Side-chain swaps in a minibinder against an HTH arsR-type domain-containing protein

Target sequence: MLKELFTSNTRIKLLTVFLMNPGEEYFIRELTRLLDEQINSVRRELNNLHKMGLLKAREKNRKKYYHANEGFVIYEELKSIISKAQASSETLVKDLKKMGDIKLLLLSGQFIGKPESDIDLLIVGDIDRTKFMDYIKEEVATAKPVRFTIMPISDYQYRLSIHDKFLIDLINSPESQVPIKTI

Starting binder, 63 residues: DDDDDEEIEENYADAIKILSIFIPNEEEAKKKEEFLKELKKEMKGKKGKRFFIMQLLNVLISL

This is the structural model for those sequences.
């Protein structure tokens, strides 16, 4: 469940592993396999988290191991927000699944703090558009109106086959959050 | 609803504290803080307050 909600962002995956498993130590190659991420992405984020003090590192058997620094000044606040965000993402998934058969749900733009992006929400599947629009209007707060695209899976597959640049860039963005992906 | 508003204020306060640690670039931090302030204002008229926390996390970690 957790890995399905945050599969597209290396930083979120690392934060979740360390904050939900305090006391556990990991080295970089172990994390790349566990998170299914590229080693350079994992290395970059580990260095960033270590430099800010959220992670501590030590050498063991010529390998650098990382673990959560439970004494970090915002440790409890960050752990709390991650836990609450996971629960909220599960509720979003539950609410949207009531509207139809969703194969892909992708969050971008305002949902990831980038309101300048062209789109906030991509849905691939067959959903009740009236219920969705009512839900977004009444239940989902955003600084600006939600920009969304809903398409059937056949359209999604077609656009992938012709290398639609907009779609490819969107789904390959490392910052996109993908709470639902059954393809 | 009053309990929901209190939770929003708590989560906002936590997010601002985290933001001050995560973003050393003052200009970038100000932009993210402004976005969070506008989002919080929108929550006053909405029932979907739980998605507020998802947006907070994603704003904070999209560095």
């Amino acid at each position: 469940m957790l890995k399905e909600l945050f599969t597209s962002n290396t930083r979120i995956k690392l934060l979740t592993v360390f904050l939900m498993n305090p006391g556990e130590e990991y080295f970089i190659r172990e994390l790349t396999r566990l998170l299914d991420e590229q080693i350079n992405s994992v290395r970059r984020e580990l260095n960033n988290l270590h430099k800010m003090g959220l992670l501590k590192a030590r050498e063991k058997n010529r390998k650098k191991y990382y673990h959560a620094n439970e004494g970090f000044v915002i440790y409890e606040e960050l752990k709390s927000i991650i836990s609450k965000a996971q629960a909220s993402s599960e509720t979003l998934v539950k609410d949207l699944k009531k509207m139809g058969d969703i194969k892909l749900l992708l969050l971008s733009g305002q949902f990831i703090g980038k309101p300048e992006s062209d789109i906030d929400l991509l849905i691939v599947g067959d959903i009740d558009r009236t219920k969705f629009m009512d839900y977004i209007k009444e239940e989902v707060a955003t600084a600006k109106p939600v920009r969304f695209t809903i398409m059937p899976i056949s359209d999604y597959q077609y656009r992938l086959s012709i290398h639609d640049k907009f779609l490819i860039d969107l789904i390959n963005s490392p910052e996109s959050q993908v709470p639902i992906k059954t393809i | 609803d009053d309990d929901d508003d209190e939770e929003i204020e708590e989560n906002y306060a936590d997010a601002i504290k985290i933001l001050s640690i995560f973003i050393p670039n003052e200009e970038e931090a100000k932009k993210k803080e402004e976005f969070l302030k506008e989002l919080k204002k929108e929550m006053k008229g909405k029932k979907g307050k739980r998605f507020f926390i998802m947006q907070l996390l994603n704003v904070l970690i999209s560095l």

The target was an HTH arsR-type domain-containing protein, or possibly one domain of it, from an unclassified Candidatus Peregrinibacteria. Its site combined a hydrophobic helical surface (Ile12, Leu15, Leu78, Ile81, Ile82, Ala85), the charged Glu77 and Lys84, and loops around Ile74, Ile112 and Ala141. The binder met it mainly with helices 1 and 3. All structures and outcomes here came from computed predictions of the interface, not from measurements. Each step was made on, and compared with, the best design so far, called the working design.

The first step, p.Asp14Tyr/p.Ile18Thr/p.Asn58Gln, was predicted to diminish binding and was dropped. Binder Ile18 had rested against target Ile74, Glu77, Leu78 and Ile81, while binder Asn58 had hydrogen-bonded to the target's Phe111 backbone. The variant could not be placed reliably, so lost hydrophobic contact from the smaller, polar threonine was only one possible cause.

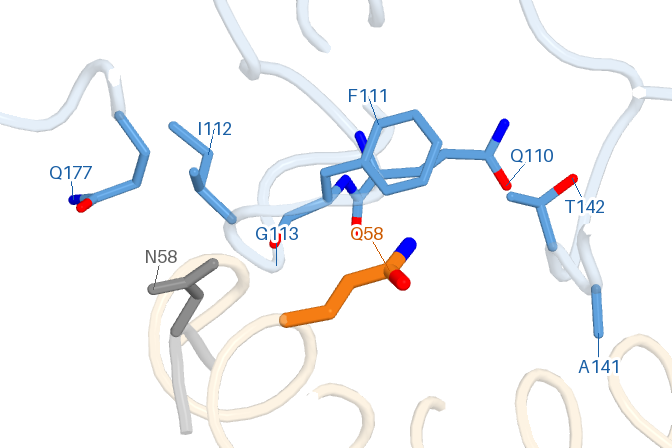
Binder p.Asn58Gln, overlaid on the earlier pose near target Phe111, Ile112 and Gln177, with the old side chain gray, the new one orange and target residues blue. Here and below, any dashes link polar atoms that lie close in one sampled model; only those that persist from model to model count as bonds in the text.

Next, p.Phe35Tyr/p.Asn58His gave a predicted gain, and both swaps entered the working design. On helix 3, His58 gave up the asparagine's backbone bond but hydrogen-bonded to target Gln177 and lay against Ile12 and Ile112. A ring with polar nitrogens plausibly suited this mixed surface. On helix 2, Tyr35 kept target Pro115 but lost Gln110 and Gly113. Neither swap was tested alone.

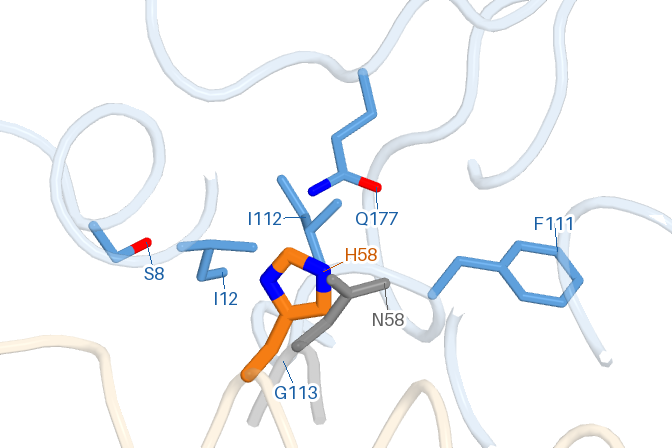
Binder p.Asn58His beside target Ile12, Ile112 and Gln177.

The swap p.Ile61Leu was computed to be favorable and was kept. Near the end of helix 3, leucine still touched target Ile12 and Leu15 but no longer Arg11. No added contact explained the gain; leucine's shape or greater helix propensity may have helped.

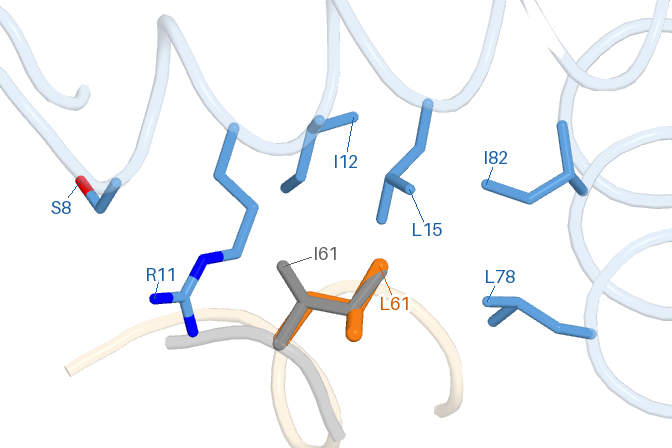
Binder p.Ile61Leu beside target Arg11, Ile12 and Leu15.

With p.Ile21Val/p.Phe22Leu, predicted binding was essentially unchanged, and the working design stood. On helix 1, Val21 still reached target Phe72, Val73 and Ile74, while Leu22 retained target Met52 but lost Arg11 and Leu49. This patch apparently tolerated smaller hydrophobic side chains.

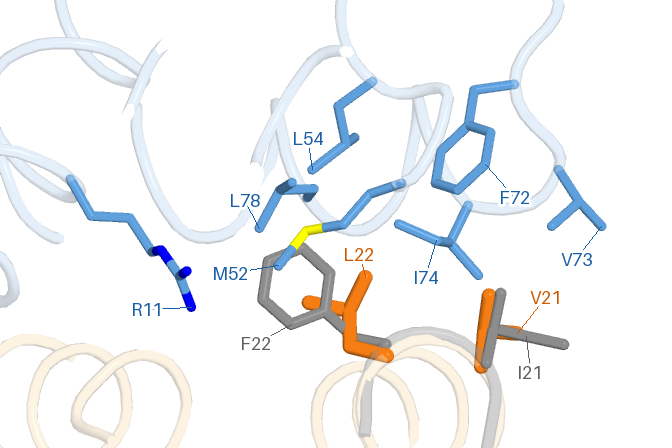
Binder p.Ile21Val/p.Phe22Leu near target Met52, Phe72, Val73 and Ile74.

The step p.Leu39Ala/p.Lys47Met/p.Gln55Leu produced a large predicted loss and was discarded. The binder's loop residue Lys47 had formed a salt bridge with target Glu138, and its Gln55 had hydrogen-bonded to the target's Ala141 backbone. Neither replacement side chain could do the same. Met47 found target Leu92, Tyr135, Glu139 and Val140, but apparently this did not compensate. Binder position 39 had scarcely been in contact to begin with.

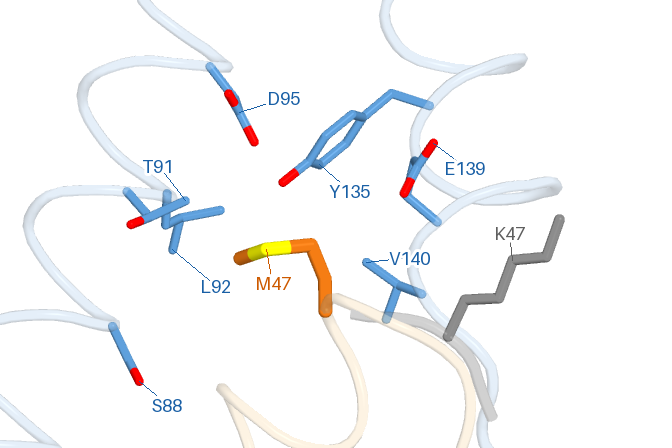
Binder p.Lys47Met near target Leu92, Tyr135, Glu139 and Val140, with the old binder overlaid on the new pose.

For p.Leu39Ile/p.Gln55Glu, the predicted effect was strongly negative, so neither was kept. Binder Glu55 lost the bond to target Ala141 and only grazed Gln110, while binder Ile39 made no lasting contact. Glutamate lacks glutamine's hydrogen-bond donor and adds a charge, which made position 55 the likelier, though unproven, cause.

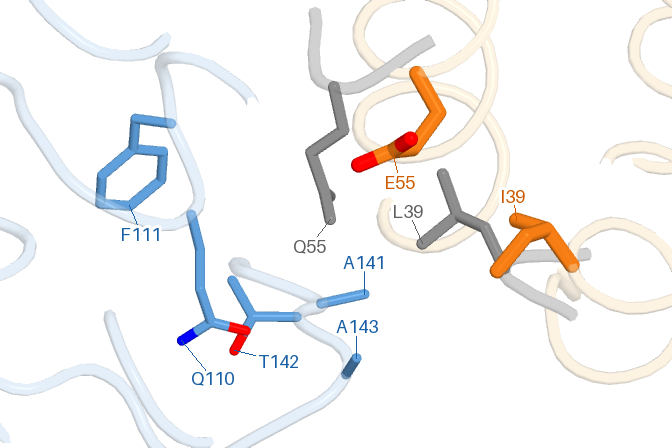
Binder p.Leu39Ile/p.Gln55Glu near target Gln110, Ala141 and Ala143.

The variant p.Ile18Glu/p.Ile21Lys was predicted to bind far more weakly and was set aside. No dependable binding arrangement emerged. The two isoleucines had covered the largely hydrophobic target stretch from Phe72 to Ile81. Burying charges there would probably be costly, especially a glutamate beside target Glu77.

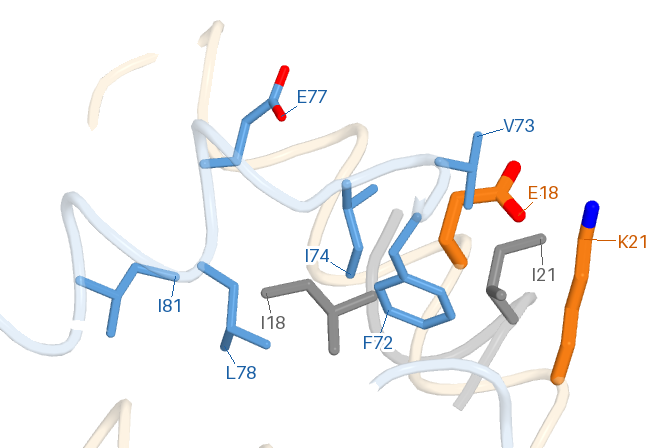
Binder p.Ile18Glu/p.Ile21Lys with target Val73, Ile74, Glu77 and Leu78.

The pair p.Ala15Phe/p.Leu63Tyr was computed to be highly unfavorable and was dropped. Binder position 15, on helix 1, only brushed target Ile81 before and after. The binder's terminal residue shifted its faint contacts from target Glu4 and Ser8 to Arg11 and Glu45. These marginal contacts did not explain so large a loss.

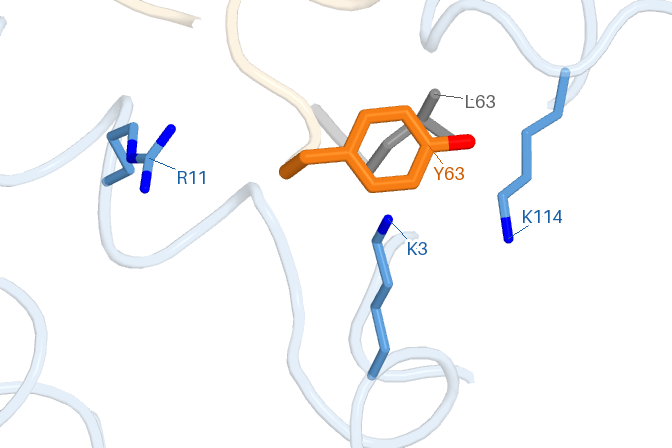
Binder p.Leu63Tyr near target Lys3, Arg11 and Lys114.

On its own, p.Phe22Leu was predicted to be about neutral and was not adopted at this step. Leucine kept target Met52 and exchanged Arg11 and Leu49 for Ile74, again suggesting that the aromatic ring was dispensable.

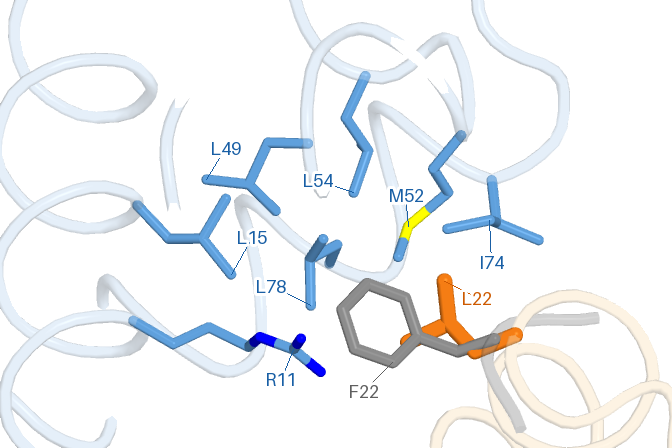
Binder p.Phe22Leu among target Arg11, Leu49, Met52 and Ile74.

Then p.Tyr35Leu/p.Gln55His was predicted to diminish binding sharply, leaving the working design as it was. The swaps replaced the ring lying on target Pro115 and the amide bonded to target Ala141. Histidine may not have matched glutamine's reach, but the modelled complex was too uncertain to tell.

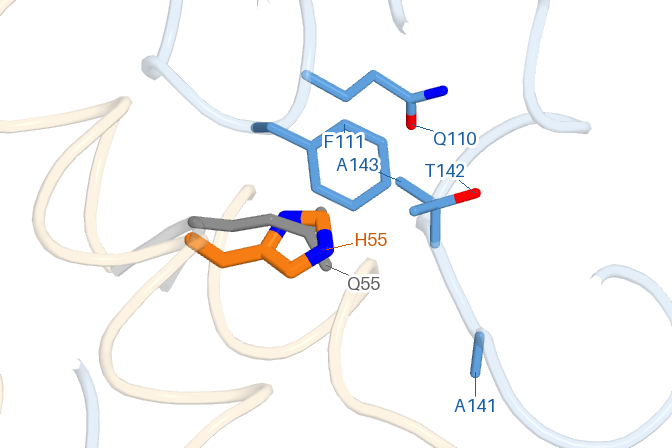
Binder p.Gln55His, overlaid on the earlier pose near target Gln110, Phe111 and Ala141.

Combining p.Ile18Tyr/p.Leu57Tyr/p.Leu61Ile brought a large predicted loss, and none was retained. All three positions had faced hydrophobic target helices, with binder Leu57 against target Ile81, Ile82 and Ala85. The tyrosines may have crowded that surface, though there was no trustworthy pose to check. The third swap reversed an earlier predicted gain.

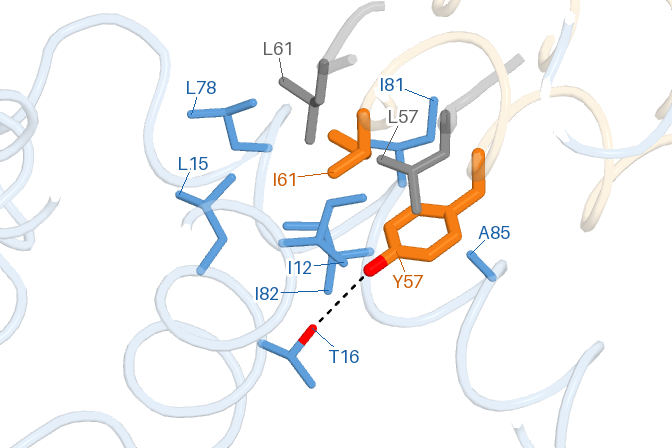
Binder p.Leu57Tyr/p.Leu61Ile with target Ile12, Leu15, Ile81 and Ile82.

The step p.Asp14Ile/p.Ile21Val/p.Phe22Leu was predicted to boost binding greatly and became the working design. On helix 1, Asp14 had held a negative charge close to target Glu77. Isoleucine touched the same target residues, Glu77 and Ile81, presumably without the repulsion and with a better hydrophobic match. The other two swaps had been neutral together on the same background, which pointed to p.Asp14Ile as decisive, at least in their company. Elsewhere, binder Lys47 gained a salt bridge to target Glu139 and a backbone-to-backbone hydrogen bond with Ala141.

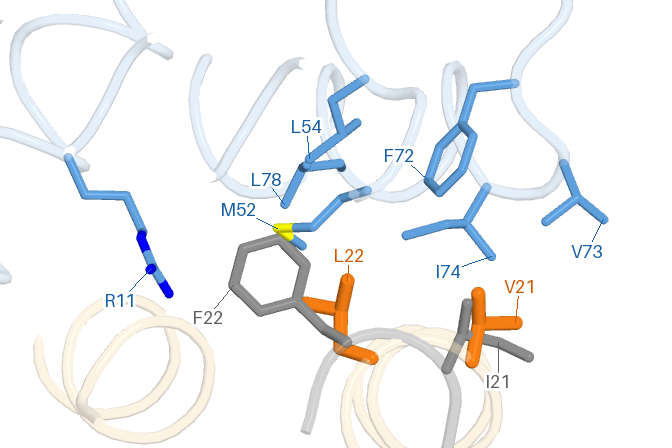
Binder p.Ile21Val/p.Phe22Leu beside target Met52, Val73 and Ile74.

On helix 3, p.Phe51Tyr/p.Met54Ile/p.Leu57Val had a strongly negative predicted effect and was rejected. Binder Phe51 had lain against target Gln110, Phe111 and Thr142; tyrosine instead sat by Leu92 and Val140, hydrogen-bonding to Asp95 and Tyr135. Binder Lys47 lost its backbone bond. Ile54 and Val57 kept their target partners, but two more beta-branched residues may have destabilized the binder's helix.

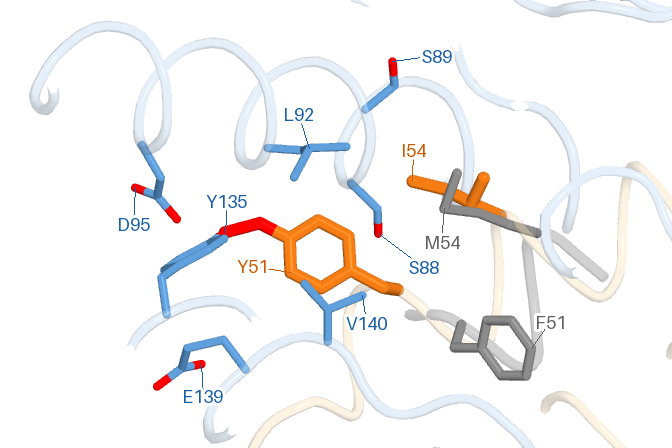
Binder p.Phe51Tyr/p.Met54Ile near target Ser88, Leu92, Asp95 and Tyr135.

The variant p.Lys17Arg/p.Phe51Gln/p.Leu57Tyr was predicted to bind much more weakly and was not carried forward. Binder Arg17 preserved the salt bridge to target Glu77, and binder Tyr57 kept the leucine's partners. Gln51 retained target Phe111 but traded Gln110 and Thr142 for Val140, while binder Lys47 lost its salt bridge and backbone bond. The missing ring, the loosened loop and the added bulk at position 57 could each have contributed.

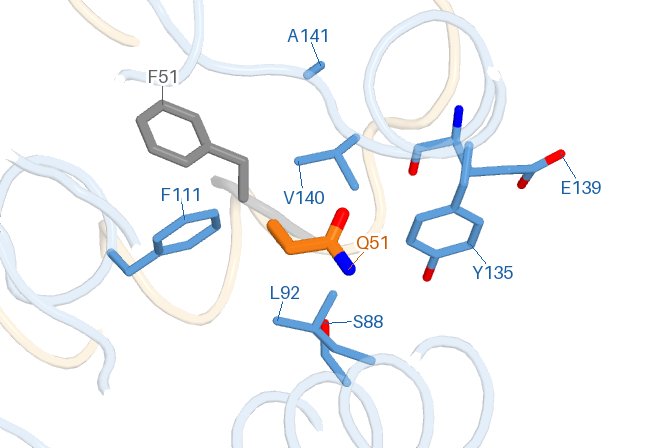
Binder p.Phe51Gln near target Phe111, Tyr135 and Val140.

With p.Met54Ile/p.Leu63Phe came a predicted loss, and the working design stayed. Binder Ile54 added target Ser89 to its Ser88 contact, and binder Phe63 added target Met52 and hydrogen-bonded through its own backbone to Arg11. These local additions may have been outweighed by binder Lys47 losing its links to target Glu139 and Ala141.

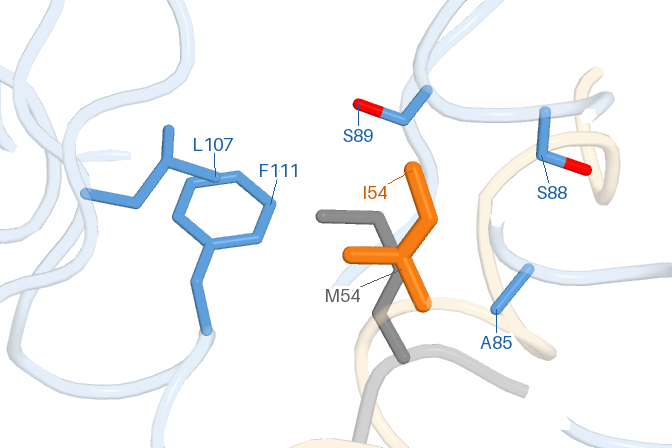
Binder p.Met54Ile beside target Ala85, Ser88 and Ser89.

The pair p.Phe51Tyr/p.Ile53Thr was computed to be unfavorable and was discarded. Binder Tyr51 again left the phenylalanine's partners and hydrogen-bonded to target Tyr135. The smaller, polar Thr53 kept target Lys84 and Ala85 but lost Ile81, and the binder's Lys47 links disappeared again. The new hydrogen bond apparently did not repay these losses.

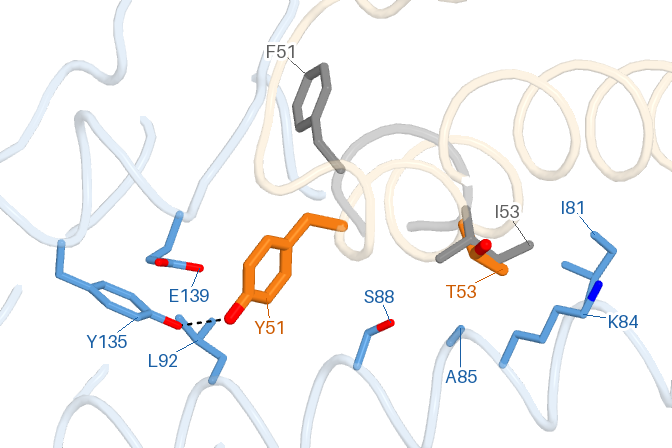
Binder p.Phe51Tyr/p.Ile53Thr near target Ile81, Lys84, Leu92 and Tyr135.

The best design overall carried p.Asp14Ile/p.Ile21Val/p.Phe22Leu/p.Phe35Tyr/p.Asn58His/p.Ile61Leu. It had a confidently modelled interface and was predicted to bind far more tightly than the start.

Final binder: DDDDDEEIEENYAIAIKILSVLIPNEEEAKKKEEYLKELKKEMKGKKGKRFFIMQLLHVLLSL

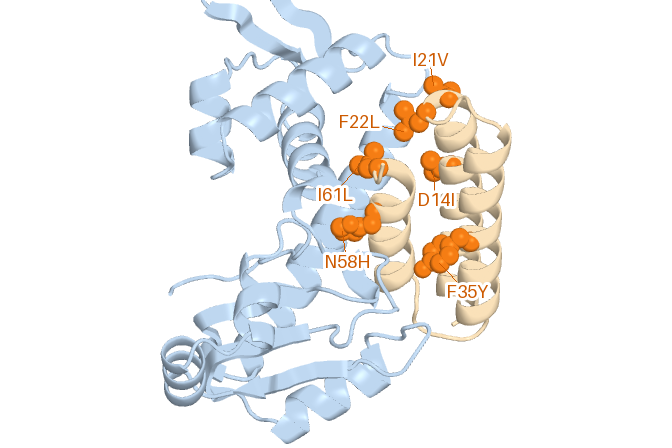
The whole final complex, with the target pale blue, the binder pale orange and side chains that differ from the start as orange spheres.

On binder helix 1, the predictions favored hydrophobic residues at 14, 18, 21 and 22, with valine and leucine sufficient at the last two. Target Glu77 was best met by an uncharged residue at binder position 14, alongside the salt bridge from position 17. On helix 3, they favored Ile53, Leu57 and Leu61 against the target's hydrophobic helices, together with Phe51, Met54 and a histidine at 58 able to reach target Gln177. They also favored keeping binder Lys47 near the target's acidic Glu138 and Glu139, and binder Gln55 for backbone hydrogen bonds, which in the final model went to target Gln110 and Gly113.

The predictions disfavored charges at binder positions 18 and 21, tyrosine at 51 or 57, isoleucine at 54, aromatics at 63 and every tested replacement of Gln55. Those warnings all came from combined swaps, so they were less certain for any single position than the cases for Ile14 and Leu61.